# Designing a minibinder for a TPR repeat protein

The target is FOG: TPR repeat, from Pseudomonadota: MMSAESIRYLREQGRHEDARNLAVQLTEDFPTDAELQYEAACVHDYLGLEAEAVPYYLNAISGELSETLLRGAYLGLGSTYRALGEYMLALNTFDEGLAQFPDAHELHVFKAMALFNVGESRQSVETLLKVIAATSQDPYVQEYRRAIALYSEDLTRTWRE

The starting binder is: KKISLDEEVFFVFIEFMYQKLKTNYNPSDLDELRQLAERYKEKGQPEEYISGLEQLISYFESR

A model of the two together, with the target as the first chain:
Amino acid sequence: MMSAESIRYLREQGRHEDARNLAVQLTEDFPTDAELQYEAACVHDYLGLEAEAVPYYLNAISGELSETLLRGAYLGLGSTYRALGEYMLALNTFDEGLAQFPDAHELHVFKAMALFNVGESRQSVETLLKVIAATSQDPYVQEYRRAIALYSEDLTRTWRE
Amino acid sequence: KKISLDEEVFFVFIEFMYQKLKTNYNPSDLDELRQLAERYKEKGQPEEYISGLEQLISYFESR
């Protein structure tokens, strides 16, 4: 949507408060436009207005977003909930996103951070090891890819038995 | 607090829409402007803003 592009344009110029003011007005004028809701969420989130960003993210997800924007909205909402200390809401949000985008590595990474916050340290590390094994381009890490993947299946396993 | 955009912000918004339509014309973008102009009229936005939107719409309708 052209109006959503204008919000992004202002942000790219470093005019973040102007972009926020425009986004607030445009979402009031077009309250069912999911892309505008998403851009409003992003600009509030960027400005550290996390609590204000939440309803915009929720409105965006409930509307019609492209796969790219929907994936970004789940990441943004989950990260915003985590920043607010709403760790269970963050985990639920990431899981909802992963149900639709199971191979979204960024969603797995942010979920792993929320898992740490709720005391699920083993699952957090296992998740991150799976992402590293799947995505690393470092040749020294790649040398150990099989071992990393093996340990990511159960980090507490010992091999003495 | 503000019912309308700052004049400078509105002008940047108008210029962005003009350049977008000039370089990559899309009828749905023009429909969006028509809807925005109607919303502005309904809300009693400044006549300068409404006129600016209508001039932009008219310019591209004539092409």

All structures and changes in binding described here are computed, and none has been measured.

1. Would the binder bind better or worse after K2→P? Neither, the prediction is about the same. Binder position 2 lies in the N-terminal loop, where neither lysine nor the more rigid proline makes steady contact with the target. The starting design remains the parent.

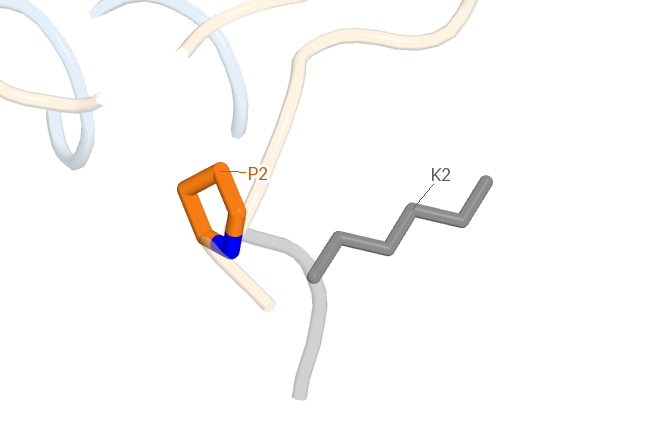
K2→P with the old binder laid onto the new pose, old side chain gray and new orange; target residues, blue in these close-ups, are too distant to appear. In every panel, a dashed line is a polar contact in that particular model; the text counts only contacts that most of the models share.

2. Does Y40→N strengthen, weaken or preserve binding? It weakens it, by this estimate. The tyrosine, in binder helix 2, only grazes target D29, yet the mutant cannot be placed reliably on the target. So light a contact hardly explains the loss, though the ring may also support the binder's own fold.

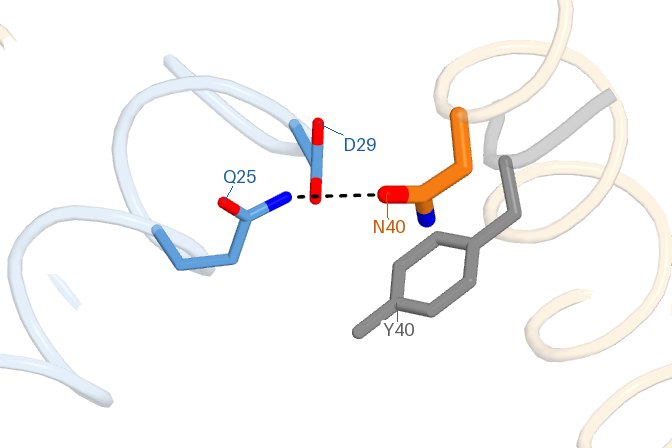
Y40→N beside target Q25 and D29.

3. Is L33→M favourable or unfavourable for binding? Neither; it looks neutral in the model. Leucine and methionine both rest against target M2 from helix 2, which suggests that either hydrophobic shape will serve. The parent keeps leucine.

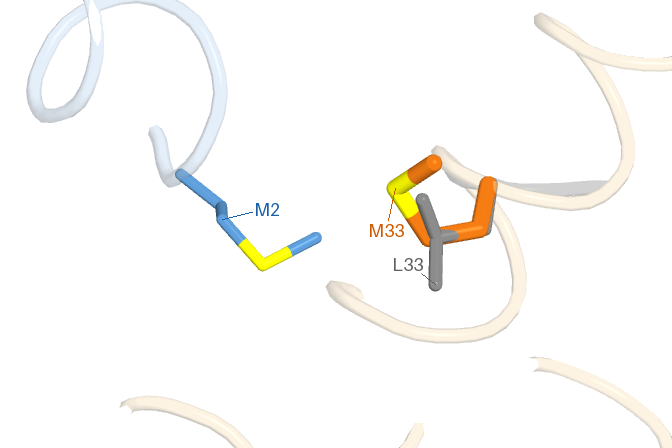
L33→M beside target M2.

4. Does K43→I improve binding? No, predicted binding is far worse. The helix 2 lysine forms a salt bridge with target D29, and with isoleucine no dependable binding pose emerges. A short, uncharged side chain has no way to pair with that carboxylate, a likely cause of the drop.

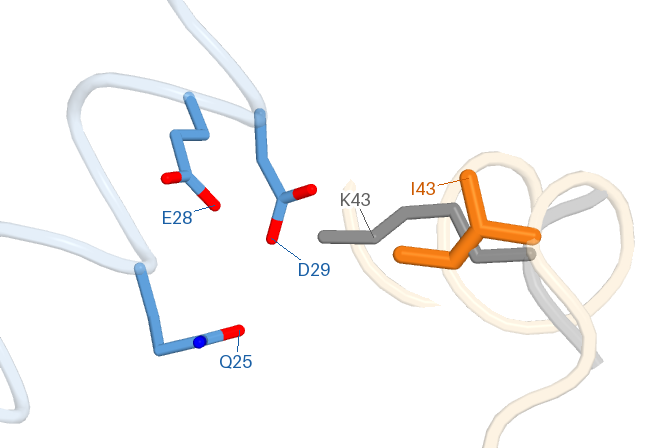
K43→I laid onto the parent's pose, with target Q25, E28 and D29.

5. Would binding be better or worse with K43→R? Neither, it is expected to be similar. Arginine keeps the salt bridge to target D29 and also reaches E28. Elsewhere, binder E32 gains contact with target M2, while binder L36 loses target D29. A long, positive side chain seems to be what matters here, and lysine stays.

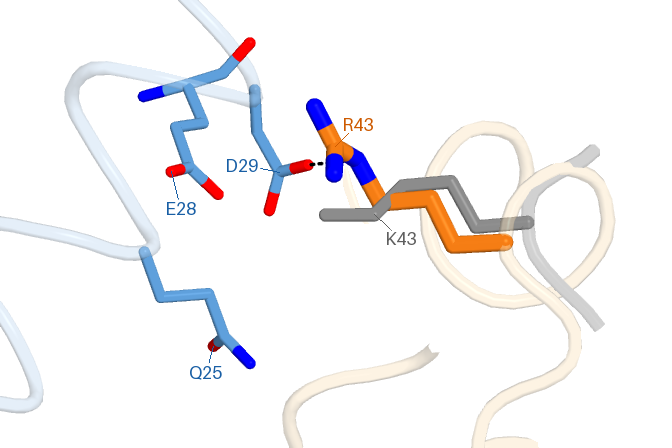
K43→R with target Q25, E28 and D29.

6. What is the best estimate for Q35→I: stronger, weaker or preserved binding? Preserved, by this estimate. Both side chains lie against target F30 from helix 2. Offering that ring a more hydrophobic partner brings no evident benefit, so the parent is unchanged.

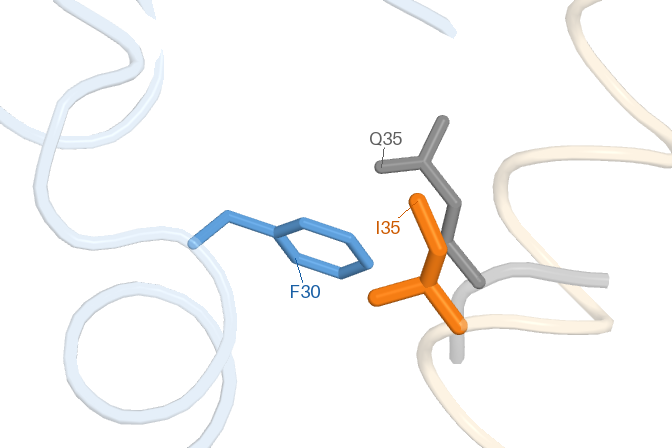
Q35→I next to target F30.

7. Is F13→Y a favourable or an unfavourable change? Strongly unfavourable, the prediction says. From helix 1, the phenylalanine nestles among target S6, L22 and L26, whereas the mutant's placement is uncertain. Tyrosine adds only a hydroxyl, but beside the leucines that group probably lacks room or a hydrogen-bonding partner.

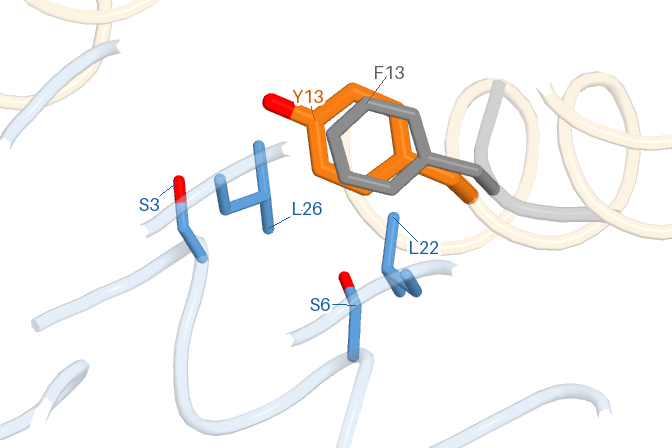
F13→Y among target S3, S6, L22 and L26.

8. Does R39→M help the binder? No, it makes modelled binding worse. The helix 2 arginine leans on target D29 and hydrogen bonds to its backbone. Methionine is also long, but its side chain cannot donate that bond, which may be why the mutant finds no convincing pose.

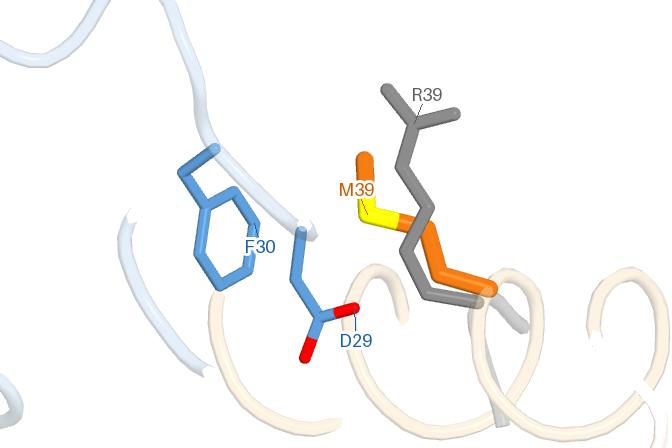
R39→M with target D29 and F30.

9. Would the binder do better or worse after Q45→M? Better, as predicted here, and this mutant becomes the parent. The glutamine, in the loop after helix 2, just brushes target Q25, and methionine has no lasting contact. The gains lie elsewhere: binder S4 and D6 form backbone hydrogen bonds with target N21, and binder V12 meets target L10. The mutation may act indirectly, by changing how the binder sits.

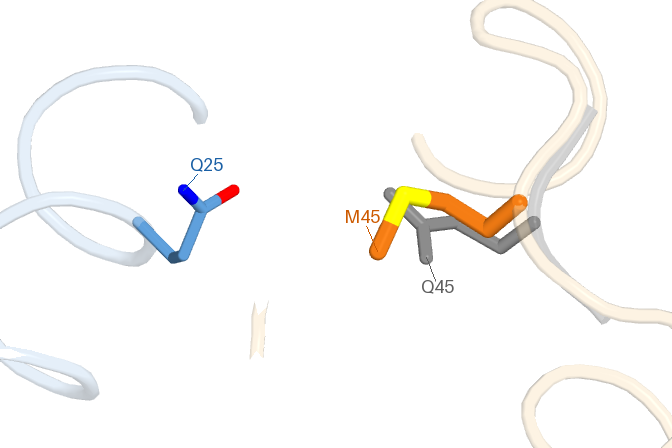
Q45→M near target Q25.

10. Should we expect E15→F to strengthen, weaken or preserve binding? It weakens it greatly, by this estimate. Neither residue at this helix 1 position steadily touches the target. Even so, helix 2 loses the hydrogen bond from E32 to target S3, along with packing of Q35 on target F30 and L36 on target L26. Perhaps the bulky ring disturbs the arrangement of the binder's helices.

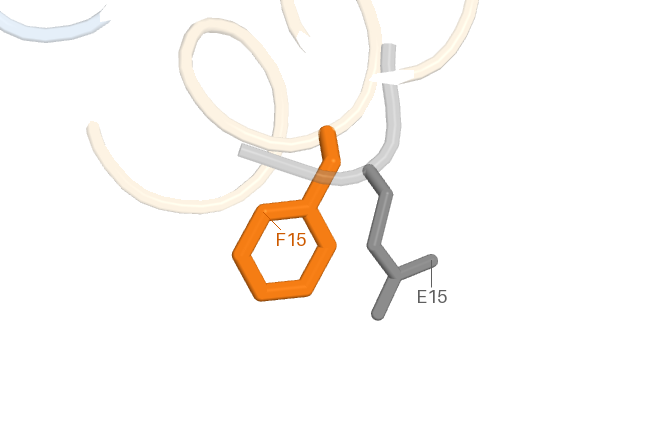
E15→F, with no target residue close enough to draw.

11. Is L5→I favourable or unfavourable? Very unfavourable, according to the calculation. In the N-terminal loop, leucine sits against target N21, L22 and Q25. Isoleucine lets go of N21, and binder I3 loses its backbone hydrogen bond with target Q25. The side chains are isomers, so branching next to the backbone is the likely problem.

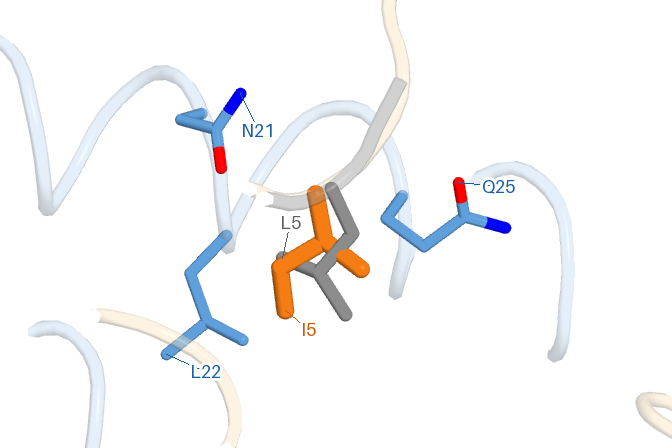
L5→I against target N21, L22 and Q25.

12. Does D29→N/Y40→F improve binding? No, the predicted binding is much worse. In helix 2, binder residue 29 still touches target M2, while residue 40 trades its faint contact with target D29 for packing on Q25. Binder I3 and S4 lose their backbone hydrogen bonds with target Q25 and N21, and easing a like-charge approach between binder D6 and target D18 apparently does not compensate. Neither mutation can be blamed individually.

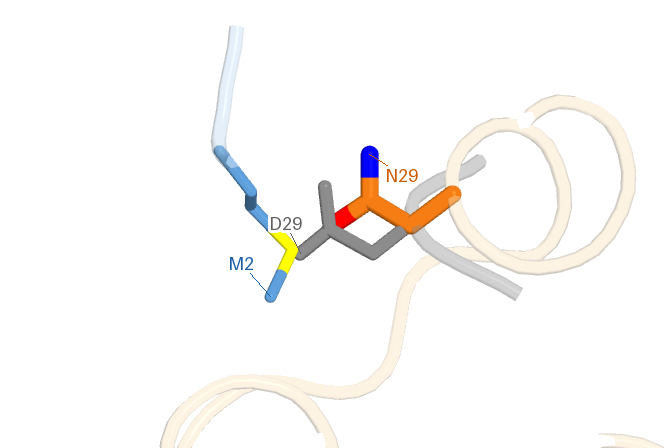
The binder's D29→N beside target M2.

13. Would the binder fare better or worse with V9→I? Far worse, going by the model. The helix 1 valine fits against target D18 and L22, and isoleucine additionally reaches N21. Binder D6 moves away from the like charge of target D18, but binder V12 and L36 lose target L10 and L26, respectively. The extra carbon may wedge the surfaces apart.

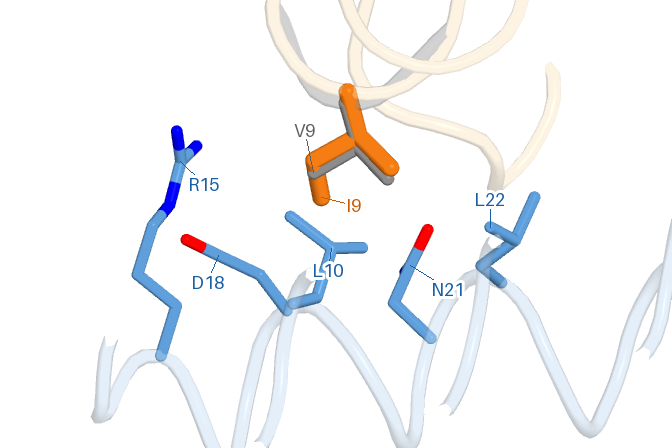
V9→I among target L10, R15, D18, N21 and L22.

14. Is S4→H/E32→F estimated to strengthen, weaken or preserve binding? To weaken it. Binder loop residue 4 keeps its backbone hydrogen bond with target N21. In helix 2, glutamate touches target M1 and hydrogen bonds to the M2 backbone and to S3, whereas phenylalanine only packs against S3 and F30. Binder M17 also loses target M2. The missing polar bonds are a plausible cause, though the two mutations are not tested separately.

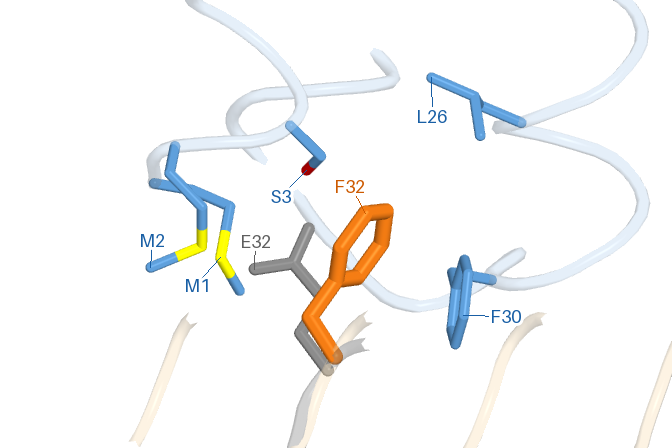
E32→F with target M1, M2, S3, L26 and F30.

15. Is Y49→I favourable or unfavourable for binding? Favourable, in this prediction, and it joins Q45→M in the parent. Position 49, in helix 3, has no steady target contact before or after. Binder Y40 now hydrogen bonds to target Q25 and D29, and binder E32 packs against target M2. Meanwhile binder I3 loses its backbone bond with target Q25, and binder L5 and F13 lose target L22 and S6, respectively. Repacking within the binder may bring helix 2 into a better position.

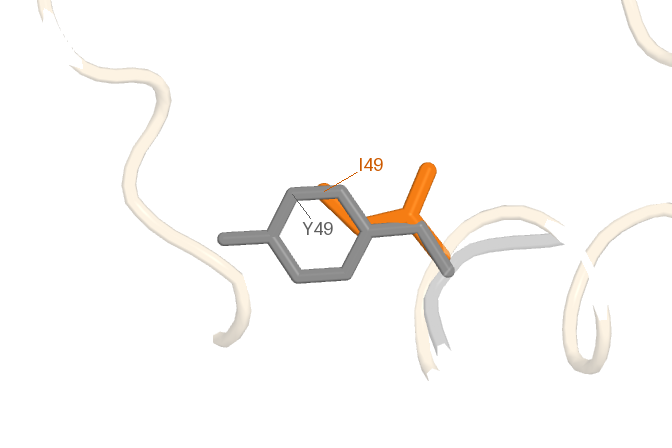
Y49→I, with no target residue within drawing range.

16. Does L5→A improve binding? No, it is computed to be far worse. In this parent the loop leucine touches target Q25, and trimming it to a methyl group leaves the binding pose in doubt. Taken with the isoleucine mutant, this suggests the site needs both leucine's size and its shape.

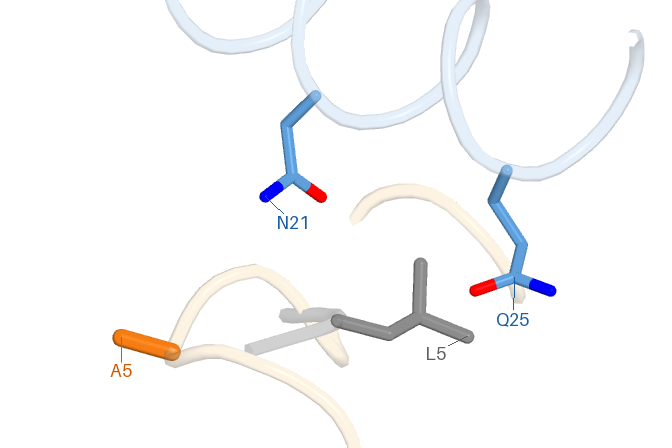
L5→A laid onto the parent's pose, with target N21 and Q25.

17. Would the binder bind better or worse after K20→R/D29→E? Better, by prediction, and both mutations are carried forward. Arginine in helix 1 retains lysine's hydrogen bond to the backbone of target M1. In helix 2, the longer glutamate touches target M1 as well as M2. Binder L5 regains target L22, while binder D6 loses both its backbone bond with target N21 and its like-charge approach to D18. A closer fit around the target's N-terminus may help, but the credit belongs to the pair.

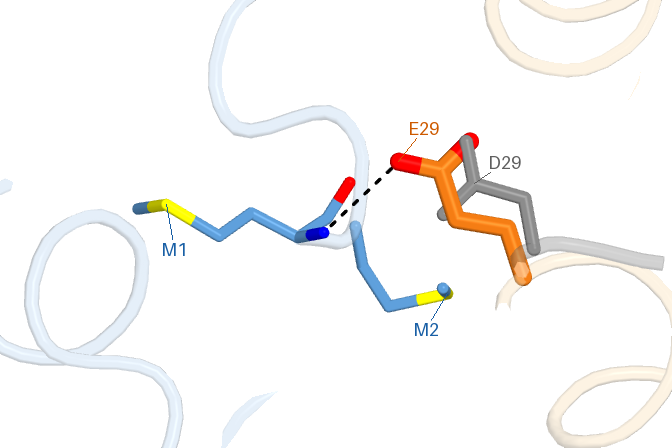
The binder's D29→E with target M1 and M2.

18. Does S4→K strengthen, weaken or preserve binding? It preserves it, by this estimate. The loop serine hardly reaches target N21 in this parent, while the mutant makes a backbone hydrogen bond there. Such a bond needs no particular side chain and brings no clear gain, so serine stays.

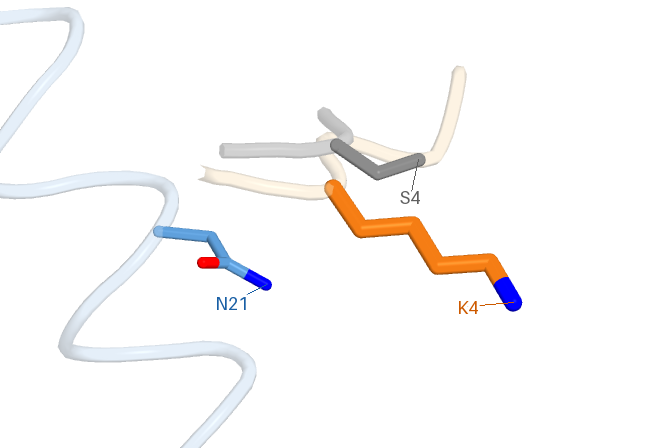
S4→K beside target N21.

The best design carries K20→R/D29→E/Q45→M/Y49→I. It is predicted to bind far better than the starting binder, with a confidently modelled interface.

Its sequence is: KKISLDEEVFFVFIEFMYQRLKTNYNPSELDELRQLAERYKEKGMPEEIISGLEQLISYFESR

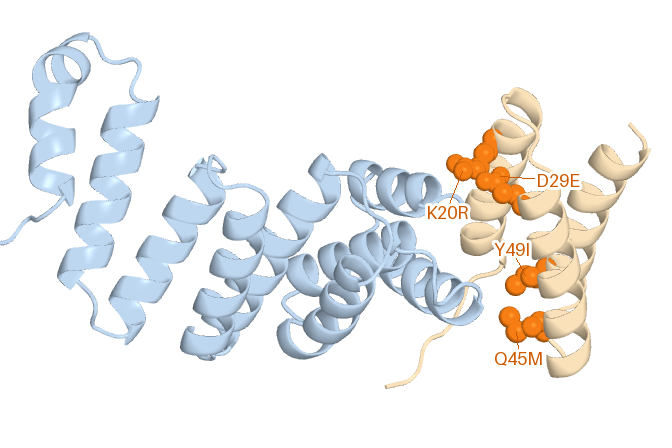
The final complex, with the target pale blue, the binder pale orange and the side chains that differ from the start shown as orange spheres.

So what does this target want? The predictions favor a closely fitted hydrophobic surface on the binder's N-terminal loop and helix 1: L5 against target L22 and Q25, V9 against target D18 and L22, and F13 among target M2, L22 and L26. Binder V12 and F16 extend it over target S6 and Y9. The changes to avoid are rebranching or shrinking L5, enlarging V9 and adding a hydroxyl to F13.

Around that surface, the predictions favor long polar side chains. Binder R20 and E29, tested together, meet the target's N-terminus, and glutamate at 32 looks a safer choice than an aromatic ring. Facing target D29, the modelled binder does best with hydrogen-bond donors at R39 and Y40, and with lysine or arginine at 43, although that salt bridge is not among the final design's contacts. Binder positions 2, 4, 33 and 35 each tolerate the one substitution tried there on its own.

Positions away from the interface matter too: the predictions favor methionine at binder position 45 and isoleucine at 49, and disfavor phenylalanine at 15, probably through their effects on how the binder presents its contacting residues.